# An antibody Fv modelled against a bacterial lipoyl-binding domain

## The target and its site

The target was a bacterial lipoyl-binding domain-containing protein, possibly represented here by a single domain. The site consisted mostly of strands and adjoining loops, with several acidic side chains among hydrophobic and neutral polar ones.

Target sequence: MKVVDLTIPDIGDADSIELIQWNFKEGETFAEGDEICDLVTDKATFSLEAPSAGVIQKILIPAKSKVEIGQKAAILEIQEDA

Starting Fv: VH: EVKLVESGGGLVQPGGSLKLSCATSGFPFSKDKMYWVRQNSEKRLEWVAFITNNSESTFYADIVKGRFTISRDNAKNTLYLQMSRLKSEDTAMYYCTRVKNAKGHGGMLSLILLDWGQGTLVTVSA VL: DIQMTQTTSSLSASLGDRVTISCRASQDIYNGLNWYQQKPDGTVKLLIFYASRLQSGVPSRFSGSGSGTDYSLTISNLEQEDIATYFCQQGLTLYITFGGGTKLEIL

Here is the predicted structure of the unmutated complex.
Amino acid sequence: MKVVDLTIPDIGDADSIELIQWNFKEGETFAEGDEICDLVTDKATFSLEAPSAGVIQKILIPAKSKVEIGQKAAILEIQEDA
Amino acid sequence: EVKLVESGGGLVQPGGSLKLSCATSGFPFSKDKMYWVRQNSEKRLEWVAFITNNSESTFYADIVKGRFTISRDNAKNTLYLQMSRLKSEDTAMYYCTRVKNAKGHGGMLSLILLDWGQGTLVTVSA
Amino acid sequence: DIQMTQTTSSLSASLGDRVTISCRASQDIYNGLNWYQQKPDGTVKLLIFYASRLQSGVPSRFSGSGSGTDYSLTISNLEQEDIATYFCQQGLTLYITFGGGTKLEIL
């Protein structure tokens, strides 16, 4: 298990990005590819997907928050590559 | 079996208020985002309000912003729409809808109205 | 806002026919296009999602196609119960929008 930051990726249109919902609670387990949280812009709706199986260690940004590219949204504890 | 049953519609005068309810069963309501969608007499469909499954985010169509409030009670499996300062153009059939995501490329989502209620009619007339 | 246009508001066909209903978006919606059937009694159900994926329980005579800005719903071997109004809807943004509908009548 390793600890990594979940960061807001460069999604091309950075005028306004809002994190509207967390799909998992702190301590809740997820699988690789799960939708961890949902983001909204004026152009599209996106999800941040889990990089591998793991758990949310800490949520850093509450839902209904404006966010910027590169901002840390959560701390994850994820499985390492075998 | 999935059920969504709207209620609370009726005839009101302009400037009046009305609260719609949508009783749900047959699915884990607390895990789904919800829309209210309305259909006018010309049969045009338009979204009205959107709420996330934990109620932390709500969104409104510009034409109802400041007048309508979407809410939910996950313990009662019920969605609500509080409407105030009603106008004649708010006359419509109001549908409660269950939202699902389809995953697209690169994390992009497509929002789907998976299940619809039967609707409740709101008529705003002097 | 993303405008959805169904230029044909009414369509007449015979039992057994193949009909195609068109829907155009004002910009690319990356296959985020859904189709709904509204029966005369007002009941609405999902037919097709993500442009071409058939919803569970929907007859295989319904199909969706298209990409970019141009999308179509095809109904093969038209049946009496297909009398309805058909709506497209973009789901790319949470500010979802619908086409104006295409009413299908059977001669």
């Amino acid at each position: 298990m390793k600890v990594v930051d979940l960061t807001i990726p460069d999604i091309g249109d950075a005028d306004s990005i809002e994190l509207i919902q967390w799909n998992f609670k702190e301590g809740e387990t997820f699988a690789e590819g799960d939708e961890i949280c949902d983001l909204v812009t004026d152009k599209a709706t996106f999800s941040l997907e889990a990089p591998s199986a793991g758990v949310i260690q800490k949520i850093l940004i509450p839902a209904k928050s404006k966010v910027e590219i590169g901002q840390k949204a959560a701390i994850l504890e994820i499985q390492e590559d075998a | 079996e999935v059920k969504l049953v709207e209620s609370g519609g009726g005839l009101v005068q302009p400037g009046g208020s009305l609260k719609l309810s949508c009783a749900t069963s047959g699915f884990p309501f607390s895990k789904d985002k919800m829309y209210w969608v309305r259909q006018n007499s010309e049969k045009r469909l338009e979204w009205v309000a959107f709420i996330t499954n934990n109620s932390e985010s709500t969104f409104y169509a510009d034409i109802v912003k400041g007048r309508f409030t979407i809410s939910r009670d996950n313990a009662k499996n019920t969605l609500y729409l509080q409407m105030s300062r009603l106008k004649s153009e708010d006359t419509a059939m109001y549908y409660c809808t269950r939202v699902k995501n389809a995953k697209g490329h690169g994390g992009m989502l497509s929002l789907i109205l998976l299940d619809w209620g039967q609707g409740t009619l709101v008529t705003v007339s002097a | 806002d993303i405008q959805m246009t169904q230029t044909t508001s009414s369509l007449s066909a015979s039992l057994g026919d193949r009909v195609t209903i068109s829907c155009r978006a004002s910009q690319d919606i990356y296959n985020g296009l859904n189709w709904y059937q509204q029966k005369p009694d007002g009941t609405v159900k999902l037919l097709i999602f993500y442009a071409s994926r058939l919803q569970s329980g929907v007859p295989s005579r319904f199909s969706g196609s298209g990409s970019g800005t141009d999308y179509s719903l095809t109904i093969s071997n038209l049946e009496q119960e297909d009398i309805a109004t058909y709506f497209c809807q973009q789901g790319l943004t949470l500010y979802i929008t619908f086409g104006g509908g295409t009413k299908l009548e059977i001669l």

All structures and effects on binding described here were a prediction model's estimates, and none was measured. The prefixes H: and L: mark the antibody's heavy and light chains, numbered sequentially along each, and target residues carry no prefix. Each mutant was compared with the parent sequence, the best design up to that point.

## CDR-L3, CDR-H2 and the T45–S47 strand

The first mutant combined L:L92Y and L:T93Y in CDR-L3, and predicted affinity fell sharply. L:L92 had packed against A44 and paired its backbone with T45, while L:T93 only grazed D42–T45. The mutant could not be placed reliably, perhaps because two aromatic rings crowded this segment.

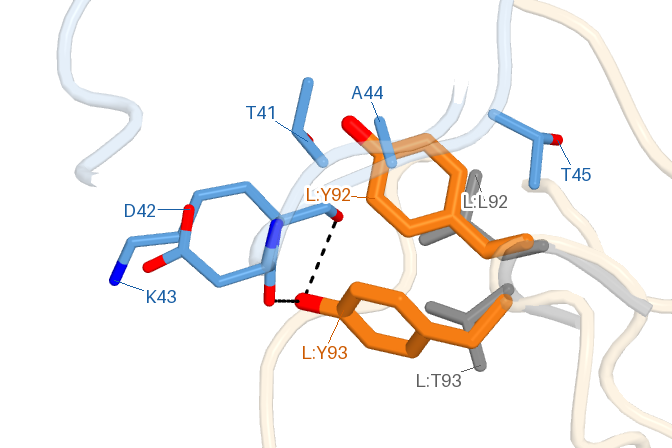
L:L92Y and L:T93Y beside T41–T45, with old side chains gray, new ones orange and target residues blue. Dashes in these pictures mark polar contacts in a single prediction; the description keeps to bonds found in a majority of the models.

H:S57K, in CDR-H2, gave a much poorer predicted binder. The serine had lain against I20 and hydrogen-bonded to its backbone. Lysine probably could not reproduce that short-range bond, and no dependable complex emerged.

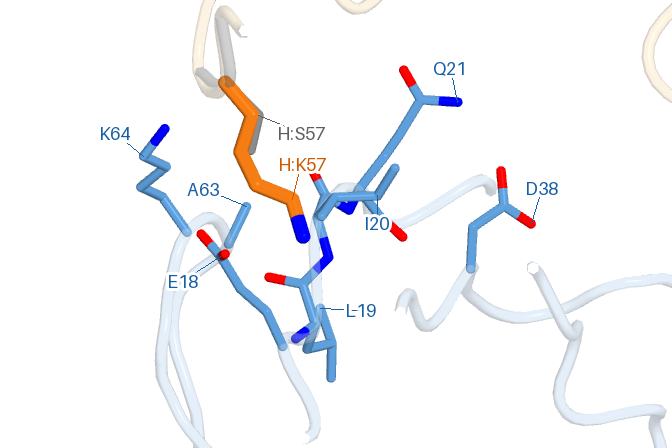
H:S57K laid onto the parent's pose, near I20, Q21 and K64.

Pairing H:G107P with H:L109T in CDR-H3 brought a predicted loss. H:G107 and H:L109 had formed backbone hydrogen bonds with S47 and T45 respectively, and the leucine had packed along T45–S47. The new binding mode was uncertain. Proline lacks an amide hydrogen and restricts the backbone, which may have disturbed the pairing, but neither replacement was isolated here.

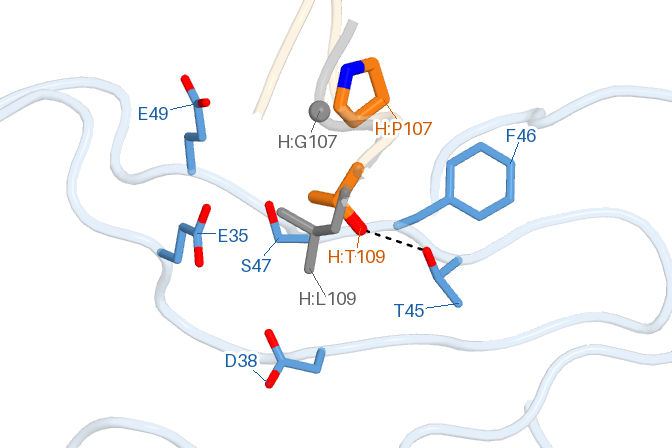
H:G107P and H:L109T along T45, F46 and S47.

With H:S57I, predicted affinity dropped steeply and the model settled on no clear arrangement. Isoleucine might have packed against I20, but had no hydroxyl for its backbone. Together with the lysine mutant, this suggested a need for a small hydrogen-bonding side chain.

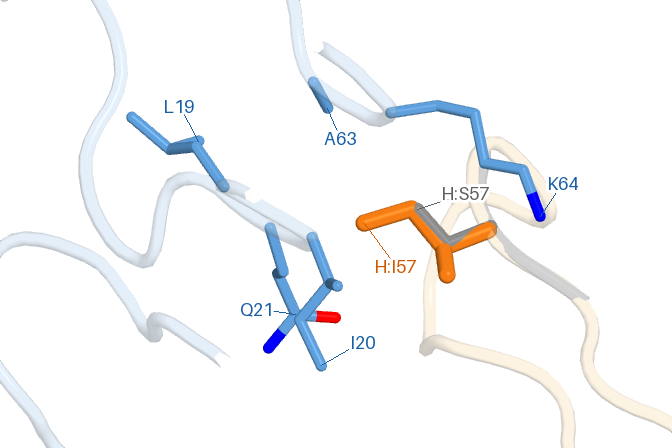
H:S57I laid onto the parent's pose, near L19, I20 and Q21.

## The acidic residues and CDR-H3

H:K33L together with L:Y95V produced a large predicted loss. H:K33, in CDR-H1, had formed a salt bridge with D38, whereas L:Y95 had no steady target contact. Removing the charge was the more obvious suspect, although the unreliable structure left both replacements in question.

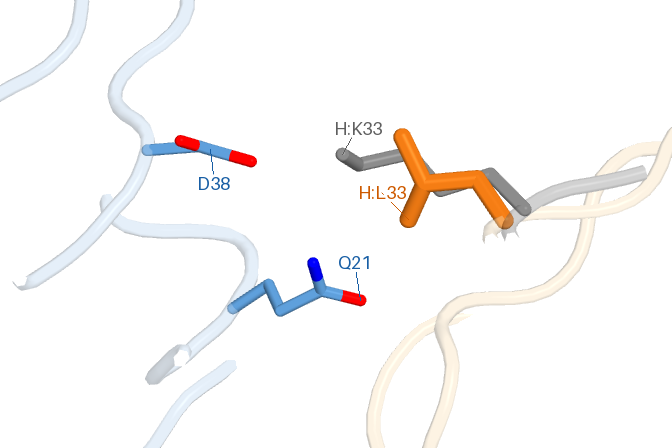
H:K33L near Q21 and D38.

H:K33M alone was a poorer predicted binder. Methionine packed against Q21 in place of the bridge to D38, and H:N53 lost a hydrogen bond to Q21. A similarly long but neutral side chain apparently could not substitute for the charge pair.

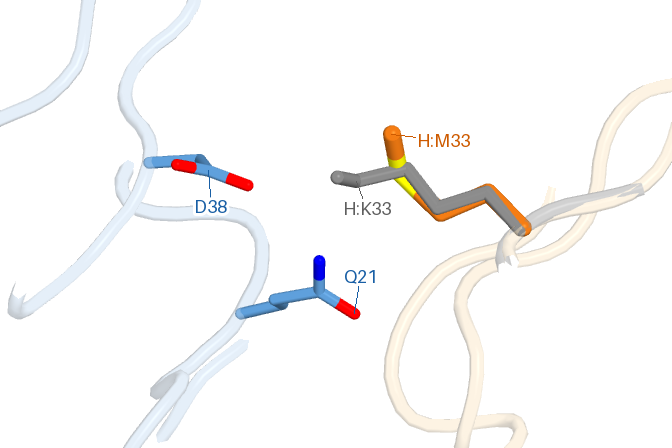
H:K33M with Q21 and D38.

Predicted affinity fell heavily with H:L109R. The leucine's packing on T45–S47 and backbone bond to T45 gave way to an ill-defined complex. Despite the target's acidity, a long cation seemed unsuited to this uncharged stretch.

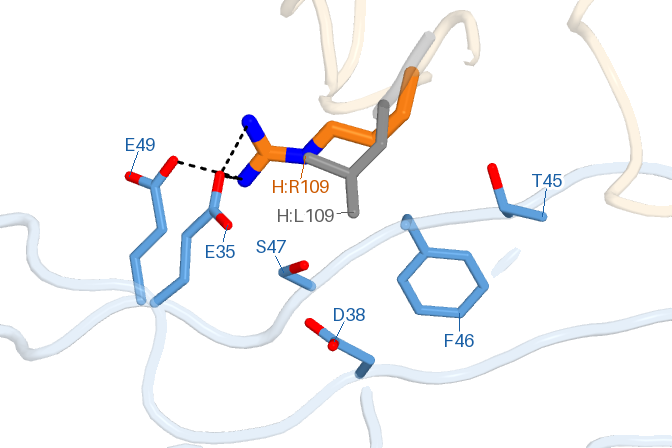
H:L109R near T45–S47 and D38.

The combination of H:G107F and H:L109T also gave a large predicted loss, without a trustworthy structure. Phenylalanine added bulk where glycine had bonded to the S47 backbone, plausibly obstructing that close approach. Because threonine again accompanied the change, their effects remained entangled.

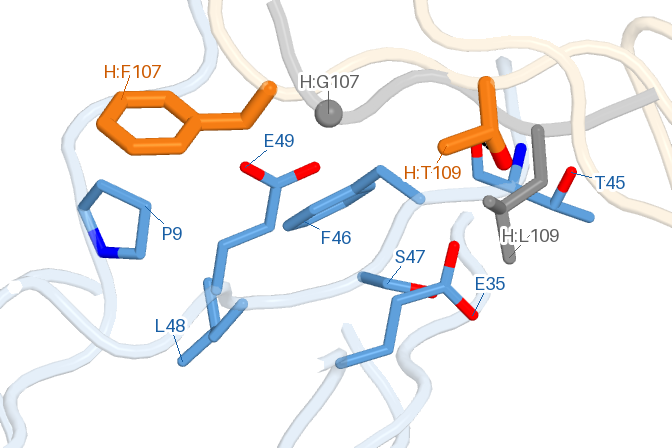
H:G107F and H:L109T beside T45–E49.

H:K103Y made a far poorer predicted binder. This CDR-H3 lysine had bridged to E49, packed on E35 and hydrogen-bonded to the G33 backbone. A rigid, neutral tyrosine presumably could not serve all three partners, and the mutant's position on the target was unresolved.

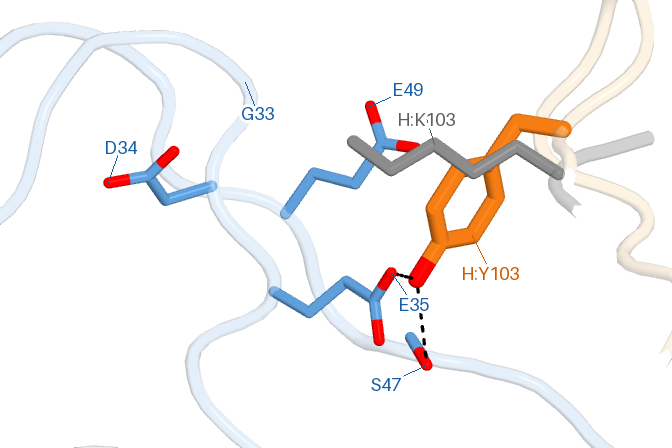
H:K103Y among G33, E35 and E49.

## The surroundings of I20, Q21 and E35

Introducing H:N53E and H:G106E lowered predicted affinity. H:E53 kept both of the asparagine's hydrogen bonds to Q21 but lost its packing, and H:E106, like glycine, merely brushed F46. Elsewhere, H:T52 lost contact with I20 and H:N101 lost its bond to E35. Two added carboxylates may have been unfavorable near an acidic surface.

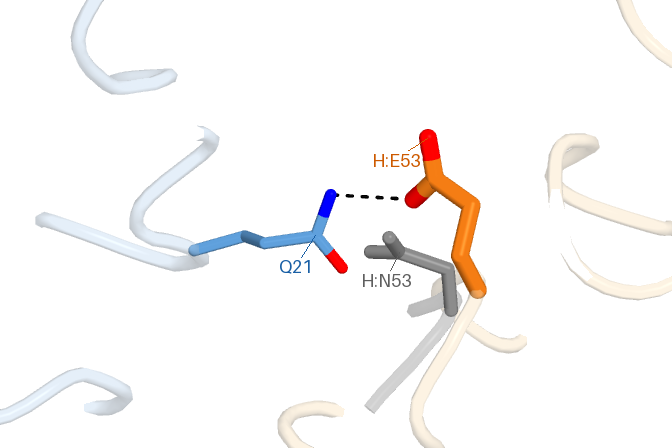
H:N53E beside Q21.

H:F59L, in CDR-H2, caused a steep predicted loss. The phenylalanine had rested on I20, and with leucine no convincing complex formed. Hydrophobicity alone seemed insufficient, suggesting that the ring's breadth or shape mattered.

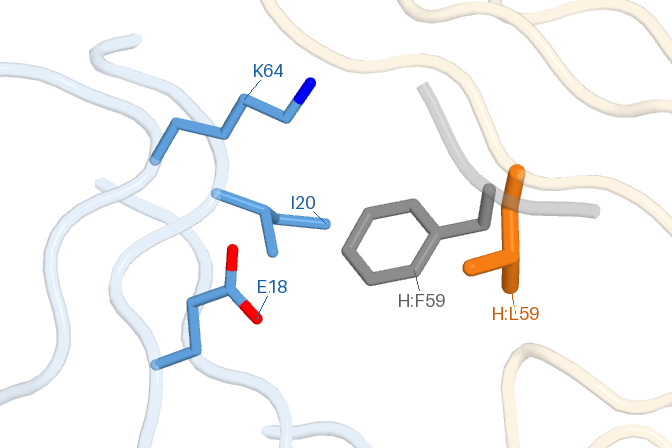
H:F59L near E18, I20 and K64.

With H:N101T and L:Y95K, predicted affinity rose, and this mutant became the parent sequence. H:N101, in CDR-H3, had hydrogen-bonded to E35, but threonine made no steady target contact, nor did either residue at L:95. The contacts therefore did not explain the gain, and neither replacement could be credited alone.

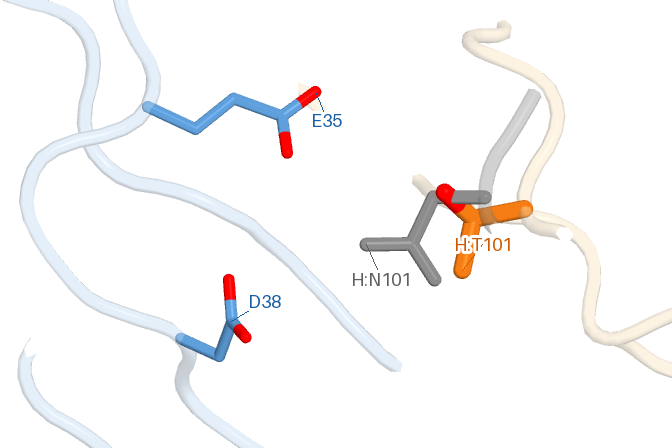
H:N101T near E35 and D38.

## The K43–T45 segment and the wider interface

H:L109T on its own gave a predicted gain and was carried forward. Threonine kept the backbone pairing with T45 and exchanged leucine's packing for further hydrogen bonds to that residue's backbone and side chain. A small hydroxyl-bearing residue thus appeared to suit T45. This pointed to the H:G107 replacements as the likely cause of the losses in the two earlier double mutants, although the parent had since changed.

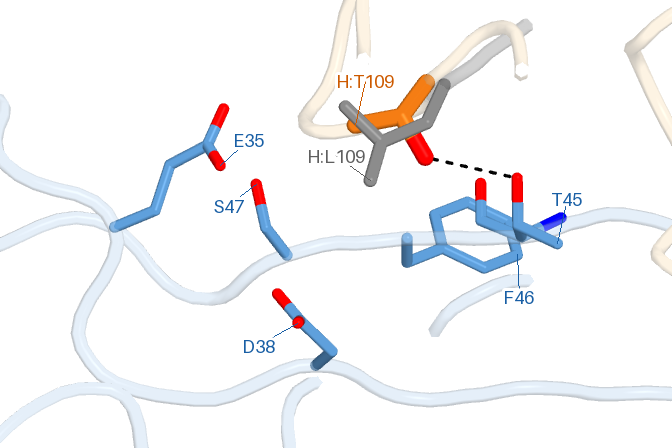
H:L109T beside T45, F46 and S47.

Combining H:T101I with L:L92N yielded a much poorer predicted binder, whose placement was uncertain. H:T101 had only skimmed E35, while L:L92 had packed on A44 and bonded through its backbone to T45. Asparagine may have weakened the nonpolar contact, or isoleucine may have fitted badly beside E35.

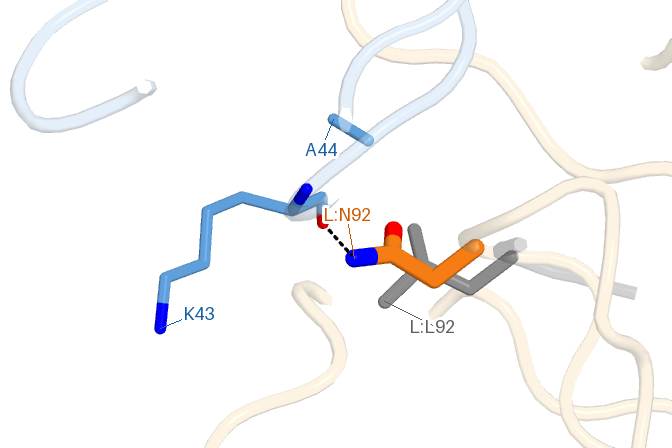
L:L92N beside K43 and A44.

Predicted affinity fell markedly with H:E56L and L:T93A. The CDR-H2 glutamate had packed against A63, and the threonine had lain loosely beside D42–T45. No reliable structure resulted, and these modest contacts did not account for so large an effect.

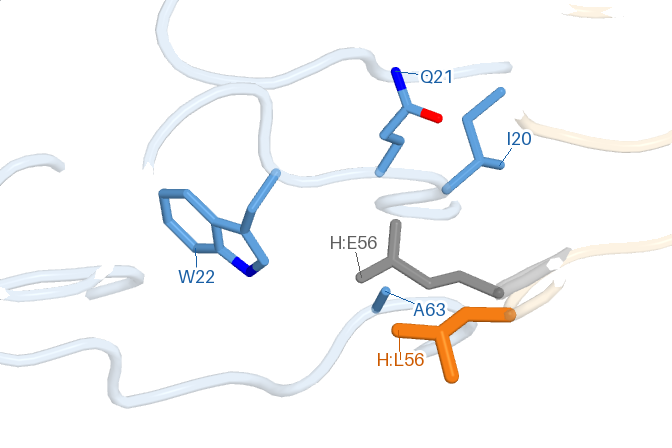
H:E56L near W22 and A63.

H:D32N with L:T93L gave a better predicted binder, which became the parent sequence. L:L93 packed against K43, where threonine had made only glancing contact, although H:N53 lost a hydrogen bond to Q21. Neither residue at H:32, in CDR-H1, contacted the target steadily. The gain could have come from the new packing, from removing a negative charge, or from both.

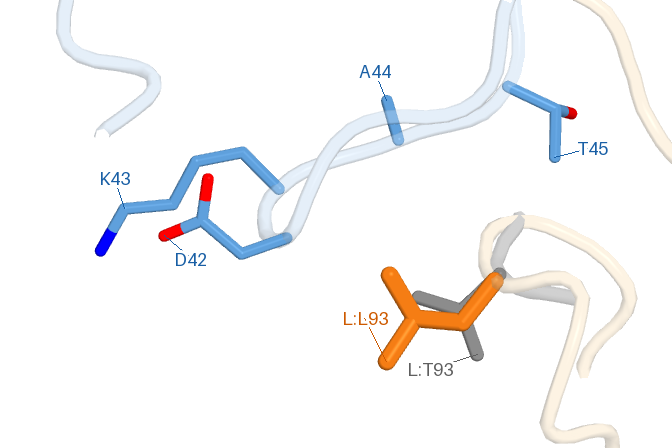
L:T93L beside D42–T45.

The pair H:T52M and L:L92H led to a large predicted loss and no well-defined complex. H:T52, in CDR-H2, had packed against I20 and Q21, and L:L92 against A44. Methionine may have been too long, or histidine a poor substitute for an aliphatic side chain.

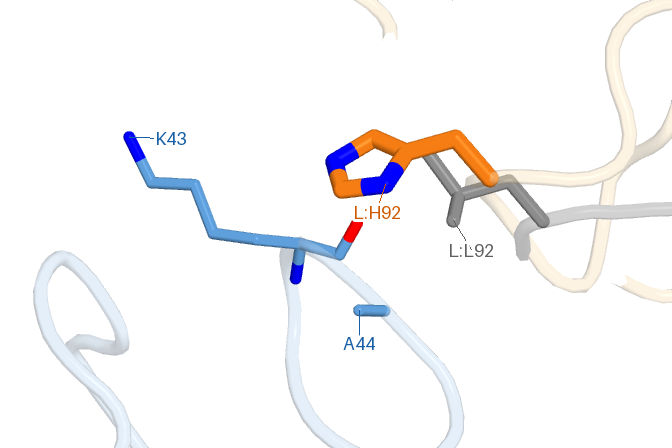
L:L92H beside K43 and A44.

## The assembled interface

The best design carried H:D32N, H:N101T, H:L109T, L:T93L and L:Y95K. It was a far better predicted binder than the starting Fv, with an interface modelled at moderate confidence.

Final Fv: VH: EVKLVESGGGLVQPGGSLKLSCATSGFPFSKNKMYWVRQNSEKRLEWVAFITNNSESTFYADIVKGRFTISRDNAKNTLYLQMSRLKSEDTAMYYCTRVKTAKGHGGMTSLILLDWGQGTLVTVSA VL: DIQMTQTTSSLSASLGDRVTISCRASQDIYNGLNWYQQKPDGTVKLLIFYASRLQSGVPSRFSGSGSGTDYSLTISNLEQEDIATYFCQQGLLLKITFGGGTKLEIL

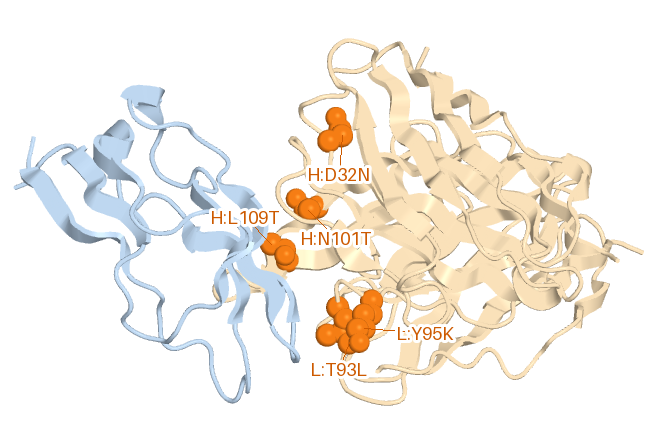
The final complex, with the target pale blue, the binder pale orange and side chains that differ from the start as orange spheres.

The predictions favored lysines at H:33 and H:103, facing D38 and E49. Around I20, they favored a small hydrogen-bonding serine at H:57 and an aromatic ring at H:59, with H:T52, H:N53 and H:E56 retained against I20, Q21 and A63. Along T45–S47, the preferred arrangement was backbone pairing through H:G107 and H:T109, with the threonine hydroxyl engaging T45 and H:M108 resting on F46. Leucines at L:92, L:93 and L:94 covered A44, K43 and V40, although L:92 and L:93 were never varied alone, and L:94 and H:108 not at all.

The predictions disfavored neutralizing either lysine, enlarging H:57, shrinking H:59 to leucine or placing arginine at H:109. On the weaker evidence of double mutants, they also argued against proline or bulk at H:107, added glutamates at H:53 and H:106, and polar or aromatic substitutes for L:L92.